# Shaping a minibinder against ribosomal protein eS6

The target was the small ribosomal subunit protein eS6 from Salarchaeum: MATFDVVVADPEAGESHQFEVDGQDANRFLGRELGDEVDGDAVGLTGYTVELTGGSDAAGRPMRSDVRGSGLADLLLEGGPGFNPSRDGERKRVSVRGREVSEDTAQLNVKITEYGEDSVDALLGEDEESE

The starting design was a 91-residue minibinder: DRDKREMIALIARNLGVEPEDVRSVTFTPYMIVALVRLGGRIEPFQFFATGILEISPSIDYDARSDEQKRRLARLEREAYELHQRWRRENR

Predicted complex (target, then binder):
């Protein structure tokens, strides 16, 4: 049985919401890939659509859209996002996860891409940020 | 709180934005997720517990100056240390 921490980004409000999904809601994410759109019901946002934008396994290894499957891969980075070489030609080996959500996934990041009729606050109850 | 304020300051300093442009900072055991206003858009930054920073896909890293790339590298390193401190204190 899968359990994920989920961070939902609300781009219009500039806010994030964090909570845990399990059971049927978690099952809706299994097998999905980064870039996929998922019905917002999975995160309590009935009538909304969310897009998978990122994720991590329990060790904090990033999910990468350029890696197939859900398994571990070693990448050799020359530069670019997540690595700035200290000298010309330097490379860094990093371990990442594939783009597919699995039971090895610990956290998922999604963003709202289509808004429903009810407000985010109404659907999620009280906003977590208060003190 | 201390950790959120420090992370906001770190992001603002290294990205060259105002602290108010850092719209959201969320700490989890697996990463720090920040939403930052850049160029009229809210862009995500993900700081993984393994020390990797994934910048917003709408940002063209290769088009950045050497100085901007060095600032991103510094942000990556310092966010990692701040996140490890948070993880130790929050088990």
């Amino acid at each position: 049985m899968a359990t994920f921490d989920v961070v939902v980004a609300d781009p219009e409000a500039g806010e994030s919401h964090q909570f845990e999904v399990d059971g049927q809601d978690a099952n809706r994410f299994l097998g999905r890939e980064l870039g996929d759109e998922v019905d917002g019901d999975a995160v309590g946002l009935t009538g909304y659509t969310v897009e998978l934008t990122g994720g991590s396994d329990a060790a904090g290894r990033p999910m990468r859209s350029d890696v197939r499957g859900s398994g571990l891969a070693d990448l050799l980075l020359e530069g670019g996002p997540g690595f700035n070489p200290s000298r010309d030609g330097e490379r860094k080996r990093v371990s990442v996860r594939g783009r597919e959500v699995s039971e090895d996934t610990a956290q998922l990041n999604v963003k709202i891409t289509e808004y429903g009729e009810d407000s985010v606050d109404a659907l999620l109850g009280e906003d977590e940020e208060s003190e | 709180d201390r950790d959120k304020r420090e992370m906001i300051a770190l992001i603002a300093r290294n990205l060259g934005v105002e602290p108010e442009d850092v719209r959201s900072v969320t700490f989890t055991p697996y990463m720090i997720v920040a939403l930052v206003r850049l160029g009229g858009r809210i862009e995500p930054f993900q700081f993984f517990a393994t020390g990797i920073l994934e910048i917003s896909p709408s940002i063209d890293y290769d088009a950045r100056s050497d100085e901007q790339k060095r600032r991103l590298a510094r942000l990556e390193r310092e966010a990692y240390e701040l996140h490890q401190r948070w993880r130790r204190e929050n088990r």

The binder laid its four-stranded sheet across the target's strands and neighboring loops. Its first two strands met target A9, G14 to S16, Q18 and Q107. Its third and fourth strands reached target S56, P62, R64 and V94, while its second helix and a nearby loop approached the target loop from G80 to N84.

All structures and effects on binding described here were computed, and none was measured in a laboratory. Each trial altered the best design so far, called the reference, and its substitutions were kept only if the variant scored above it.

## The sheet face and the first helix

F48H was predicted to leave binding about the same. On binder strand 3, phenylalanine had rested against target S56, G60 and P62, of which histidine kept only P62. Binder T50 also lost its packing against target R61, but new packing elsewhere, including binder P44 against target T53, may have compensated.

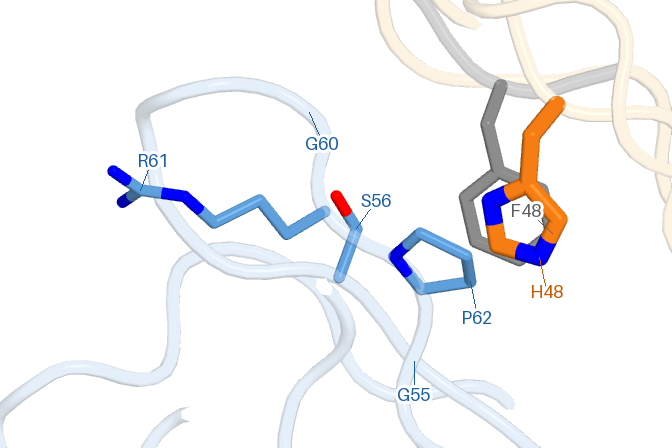
F48H is shown with the old side chain in gray, the new one in orange, and target G55, S56 and G60 to P62 in blue. These views use one predicted model apiece and draw its polar contacts as dashes; the text goes by what most predictions agree on, which may be fewer bonds.

K4R scored level with the reference. This swap in the binder's first helix preserved the positive charge, and neither side chain made a lasting contact with the target.

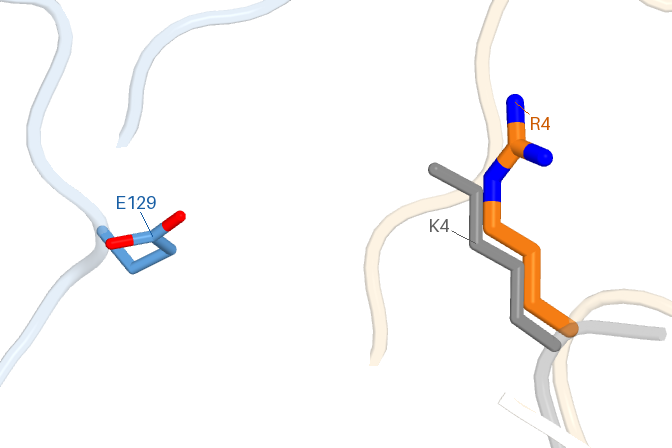
K4R is shown with target E129.

L35K+F48D was expected to reduce affinity sharply. Binder L35, on strand 2, had lain against target A9 and E15, while F48 covered the patch around target P62. With both replaced, the binder could not be placed reliably. Burying charges where hydrophobic side chains had been was probably costly, though the damage could not be assigned to either substitution.

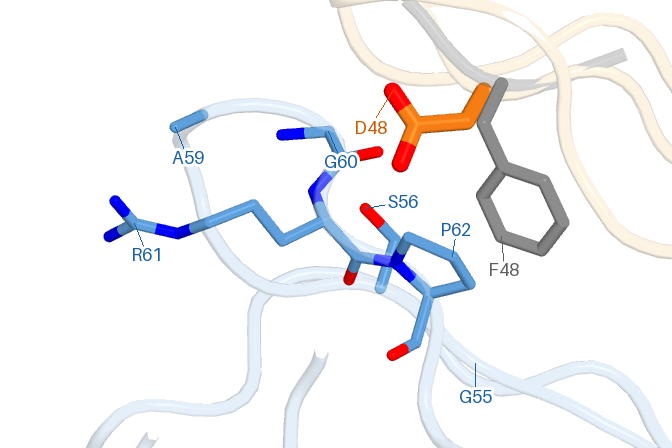
F48D is shown with target G55, S56 and A59 to P62, with the variant laid onto the earlier design's pose.

## Strand 4 and the target's G82 loop

L53I was predicted to weaken binding. The backbone of binder L53 had formed a hydrogen bond with that of target G82, whereas isoleucine only grazed target P81. Binder I55 and Y61 also lost their packing against that proline. Isoleucine branches close to the backbone, which may have disturbed how the strand met the loop.

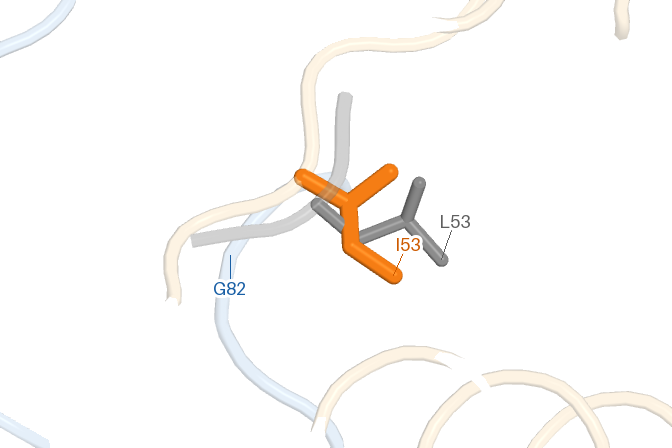
L53I is shown beside target G82.

I52L+K69Y also scored below the reference. Leucine at binder position 52 retained the contacts with target P62 and V94 and added G82. On helix 2, position 69 traded a backbone hydrogen bond to target N84 for packing against target P85. Either the altered shape or the lost bond could have mattered.

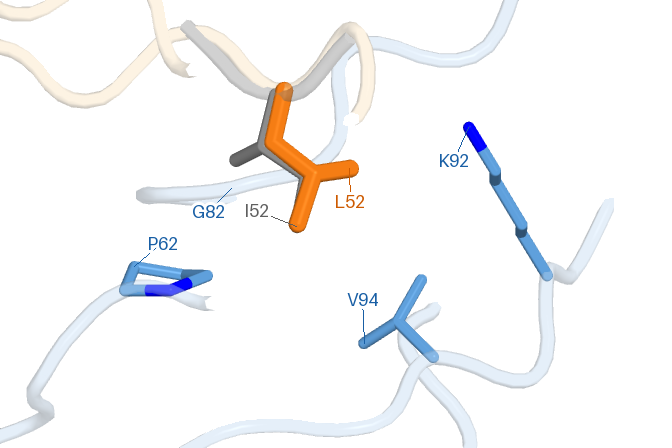
I52L is shown among target P62, G82, K92 and V94.

R70N made no appreciable difference to predicted affinity. This helix 2 arginine had only brushed target N84, so little was apparently given up when asparagine made no regular contact.

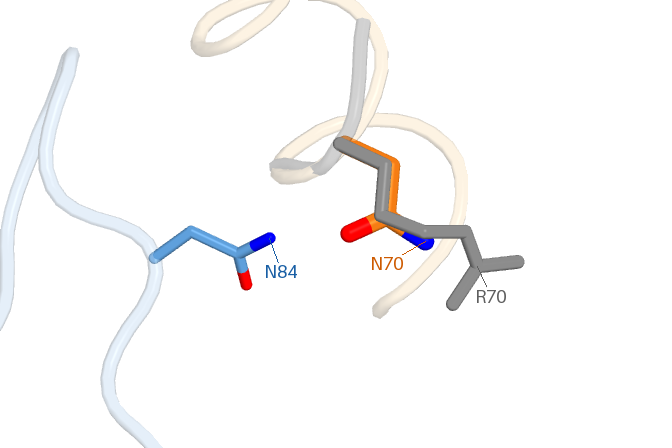
R70N is shown near target N84.

## The binder's N-terminus and the target's P62 patch

D1S was expected to enhance affinity, and the variant became the reference. Neither aspartate nor serine at the binder's first position steadily touched the target. The substitution removed a negative charge, and packing against target E15 passed from binder L35 to S24, but the contacts did not clearly explain the gain.

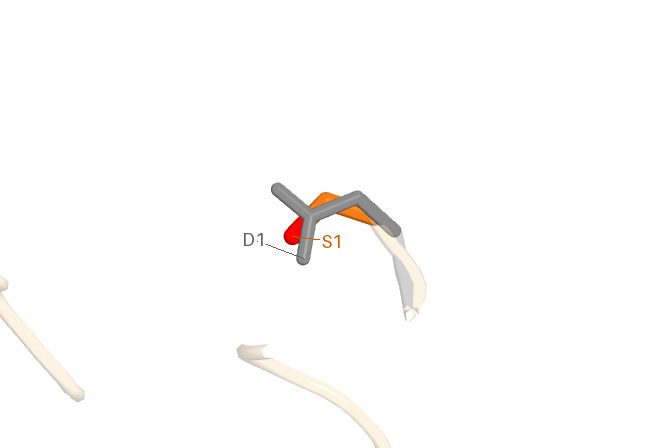
D1S is shown with no target residue close enough to draw.

I52L, now tried alone, was predicted to weaken binding. As before, leucine reached target G82 in addition to P62 and V94, so touching more of the target did not amount to a better fit. The two side chains are equal in size, which suggested that this spot preferred isoleucine's shape.

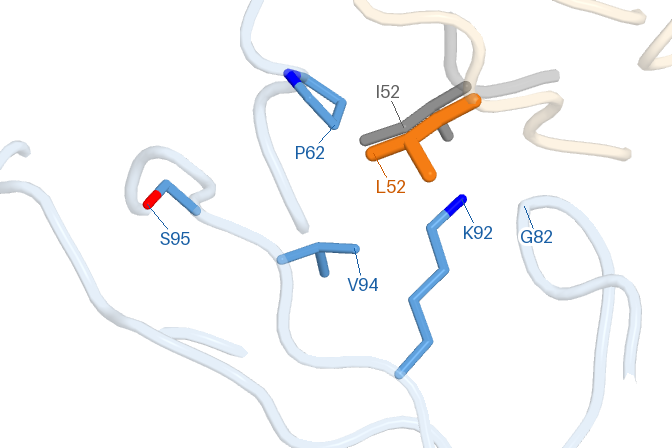
I52L is shown with target P62, G82, K92, V94 and S95.

E54Q scored above the reference and was carried forward with D1S. The glutamate on binder strand 4 had formed a salt bridge with target R64, while glutamine made only light contact with target P62, M63 and R64. A neutral amide is cheaper to withdraw from water than a charged carboxylate, and that saving may have outweighed the lost bridge.

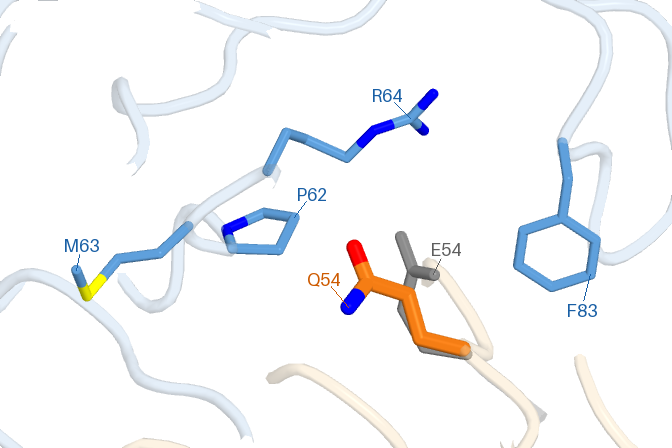
E54Q is shown beside target P62, M63, R64 and F83.

## The helices and strand 1

For L72M+E76D, the prediction was much weaker binding. Both positions lay on binder helix 2: residue 72 had no persistent target contact in either form, and residue 76 moved its faint touch from target P81 to G82. Farther away, binder S24 lost its hydrogen bond to target S16, and binder M31 and F48 came off target S56, although other contacts formed. The pair may have changed how the helix supported the sheet.

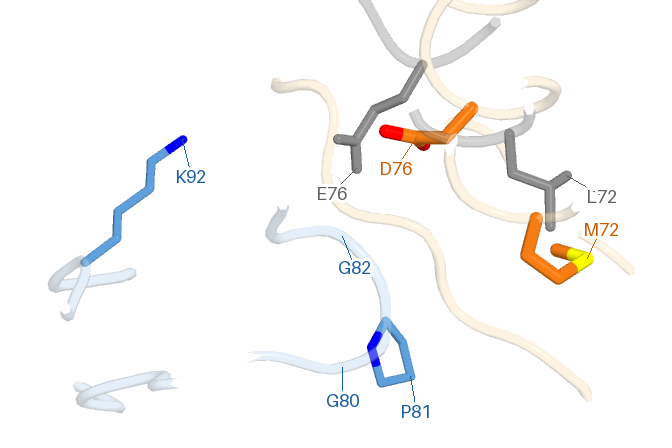
L72M+E76D is shown with target G80, P81, G82 and K92.

V25R+Y61H scored far below the reference, and no dependable binding arrangement emerged. Binder Y61 had leaned on target P81 from a loop, while V25 on strand 1 had no steady partner on the target. If the valine faced the binder's core, arginine could have disrupted the fold, but histidine's part could not be separated.

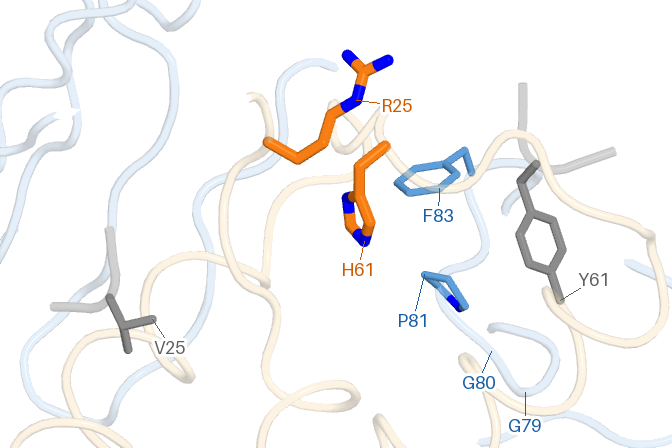
V25R+Y61H is overlaid on the earlier design's pose, with target G79, G80, P81 and F83.

With K4R+V25I, expected affinity was essentially unchanged. Arginine gave up a contact that binder K4 made with target E131 in this reference, and binder I55 slipped off target P81. Position 25 stayed out of the interface, where a slightly larger hydrophobic residue seemed acceptable.

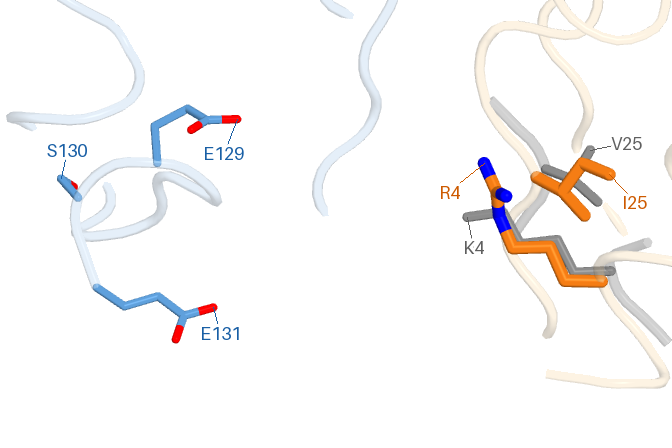
K4R+V25I is shown with target E129, S130 and E131.

## The sheet and its flanking loops

T26V+P44E was predicted to strengthen binding, and both substitutions joined the reference. On strand 1, threonine had sat against target Q18, whereas valine lightly touched target V7, S16 and Q18. On strand 3, glutamate formed a hydrogen bond to target T53 where proline had made no lasting contact.

Binder Q46 and Q54 also gained hydrogen bonds to the backbones of target T53 and M63, respectively, and binder I42 settled against target P11. Proline fits poorly in most strands, so replacing it may have helped seat the sheet, although neither substitution was tested alone.

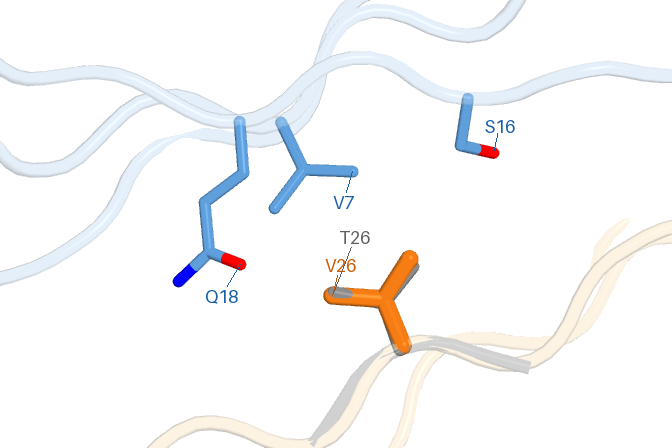
T26V is shown with target V7, S16 and Q18.

Y61Q scored on a par with the reference, so tyrosine stayed. Its ring had covered target G80 and P81, while glutamine only skimmed G80. Binder Q46 lost its hydrogen bond to target N109, but a backbone bond between binder L53 and target G82 returned, perhaps balancing the losses.

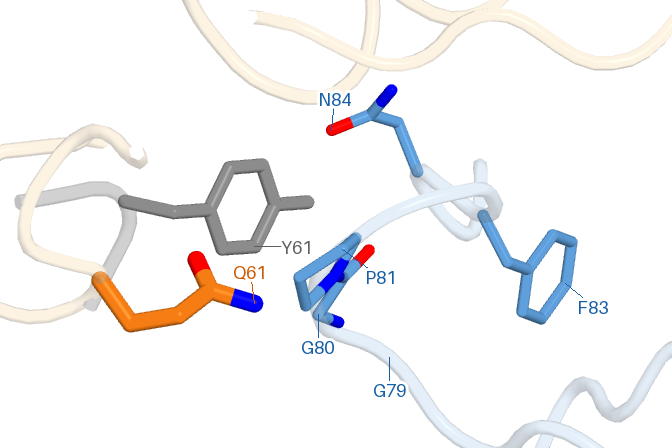
Y61Q is shown beside target G79 to P81, F83 and N84.

Y30F+E76N was expected to reduce affinity greatly. Binder Y30, in the loop after strand 1, had contacted target A58, A106 and Q107. Phenylalanine, which lacks the hydroxyl, kept only A58. Binder N76 pressed against target P81 in place of glutamate's slight contacts with target G82 and K92. The whole binder shifted, and its Y61 left target G80 and P81. Either substitution could have set off that movement.

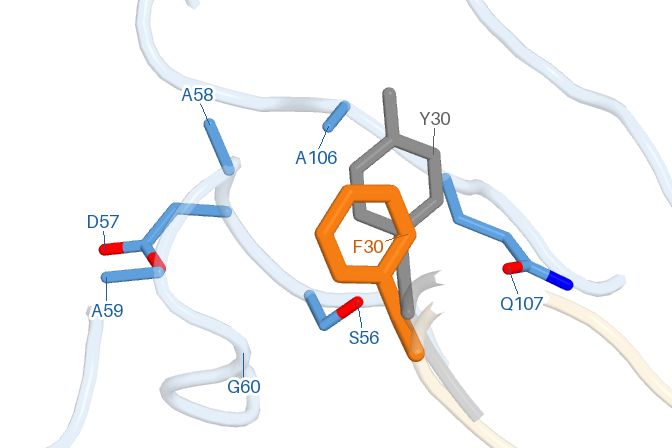
Y30F is shown with target S56 to G60, A106 and Q107.

## Strand 3 and the second helix

F48M+A73V was predicted to weaken binding. Methionine preserved the contacts with target S56 and P62, and valine on helix 2 met target N84 more fully than alanine had. Binder Q54 gained a hydrogen bond to target R64, but binder Q46 lost its bond to target N109, and binder I42 left target P11. A flexible chain replacing a ring, or extra bulk on the helix, may have unsettled the sheet.

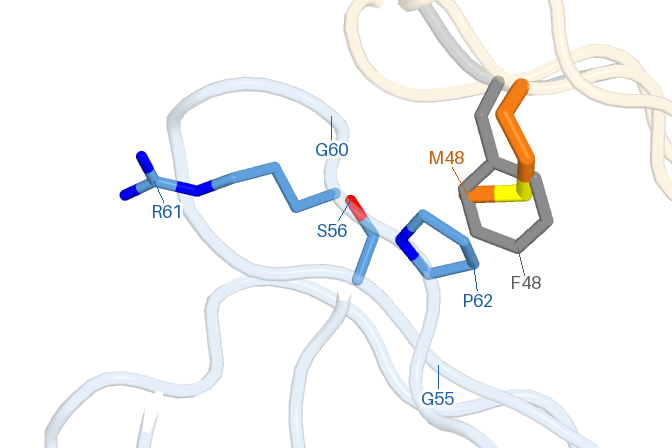
F48M is shown with target G55, S56 and G60 to P62.

E76D on its own left predicted binding much as it was and was not kept. The shorter acid rested on target G82, where glutamate had only brushed target G82 and K92. This suggested that the earlier drop with L72M+E76D came from the methionine or the combination, though the reference had changed in between.

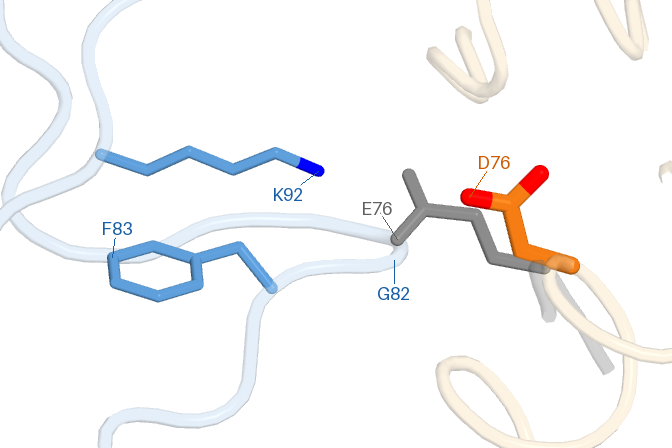
E76D is shown near target G82, F83 and K92.

Q84R scored about the same as the reference. This position lay far along binder helix 2, and neither glutamine nor the positively charged arginine found a steady partner on the target.

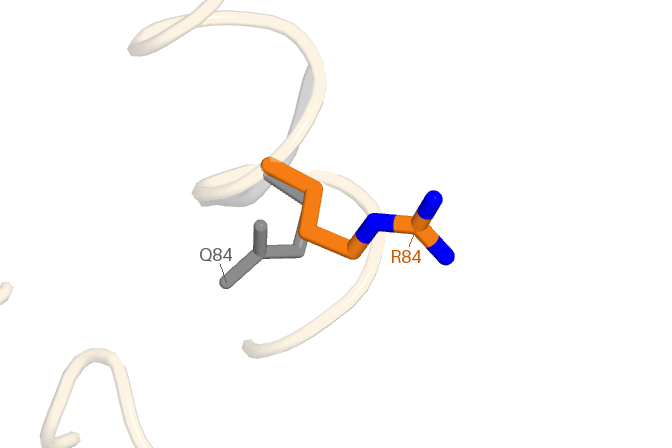
Q84R is shown with no target residue within drawing range.

## The interface as a whole

The best design carried D1S+T26V+P44E+E54Q, scored far above the starting design and had a confidently predicted interface. Its sequence was: SRDKREMIALIARNLGVEPEDVRSVVFTPYMIVALVRLGGRIEEFQFFATGILQISPSIDYDARSDEQKRRLARLEREAYELHQRWRRENR

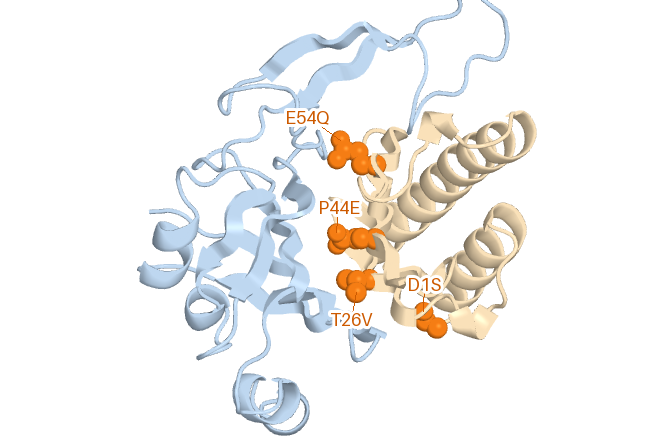
The whole final complex is shown with the target in pale blue, the binder in pale orange and the side chains that differ from the start as orange spheres.

The predictions favored a sheet with hydrophobic side chains along its contact face. Binder M31 met target G55, S56 and Q107, while binder V33, L35 and I42 covered target V7, A9 and P11, respectively. Around target P62, the preference was for isoleucine over leucine at binder position 52, and apparently for a ring at 48, where histidine matched phenylalanine. Binder Y30 and Y61 flanked the sheet, although glutamine served about as well at 61.

Polar side chains supplied the hydrogen bonds: binder R23, S24 and T28 to target A13, S16 and Q107, binder E44 and Q46 to target T53, Q46 also to target N109, and binder T50 to target G60. The predictions preferred neutral glutamine at binder position 54 over a salt-bridging glutamate, V26 and E44 as a pair, and, for unclear reasons, serine at position 1.

They disfavored isoleucine at binder position 53, charges at 35 and 48 together, and the pairs V25R+Y61H, L72M+E76D, Y30F+E76N and F48M+A73V. Even swapping leucine and isoleucine on strand 4 was expected to reduce affinity, so shape appeared to matter there as well as hydrophobicity.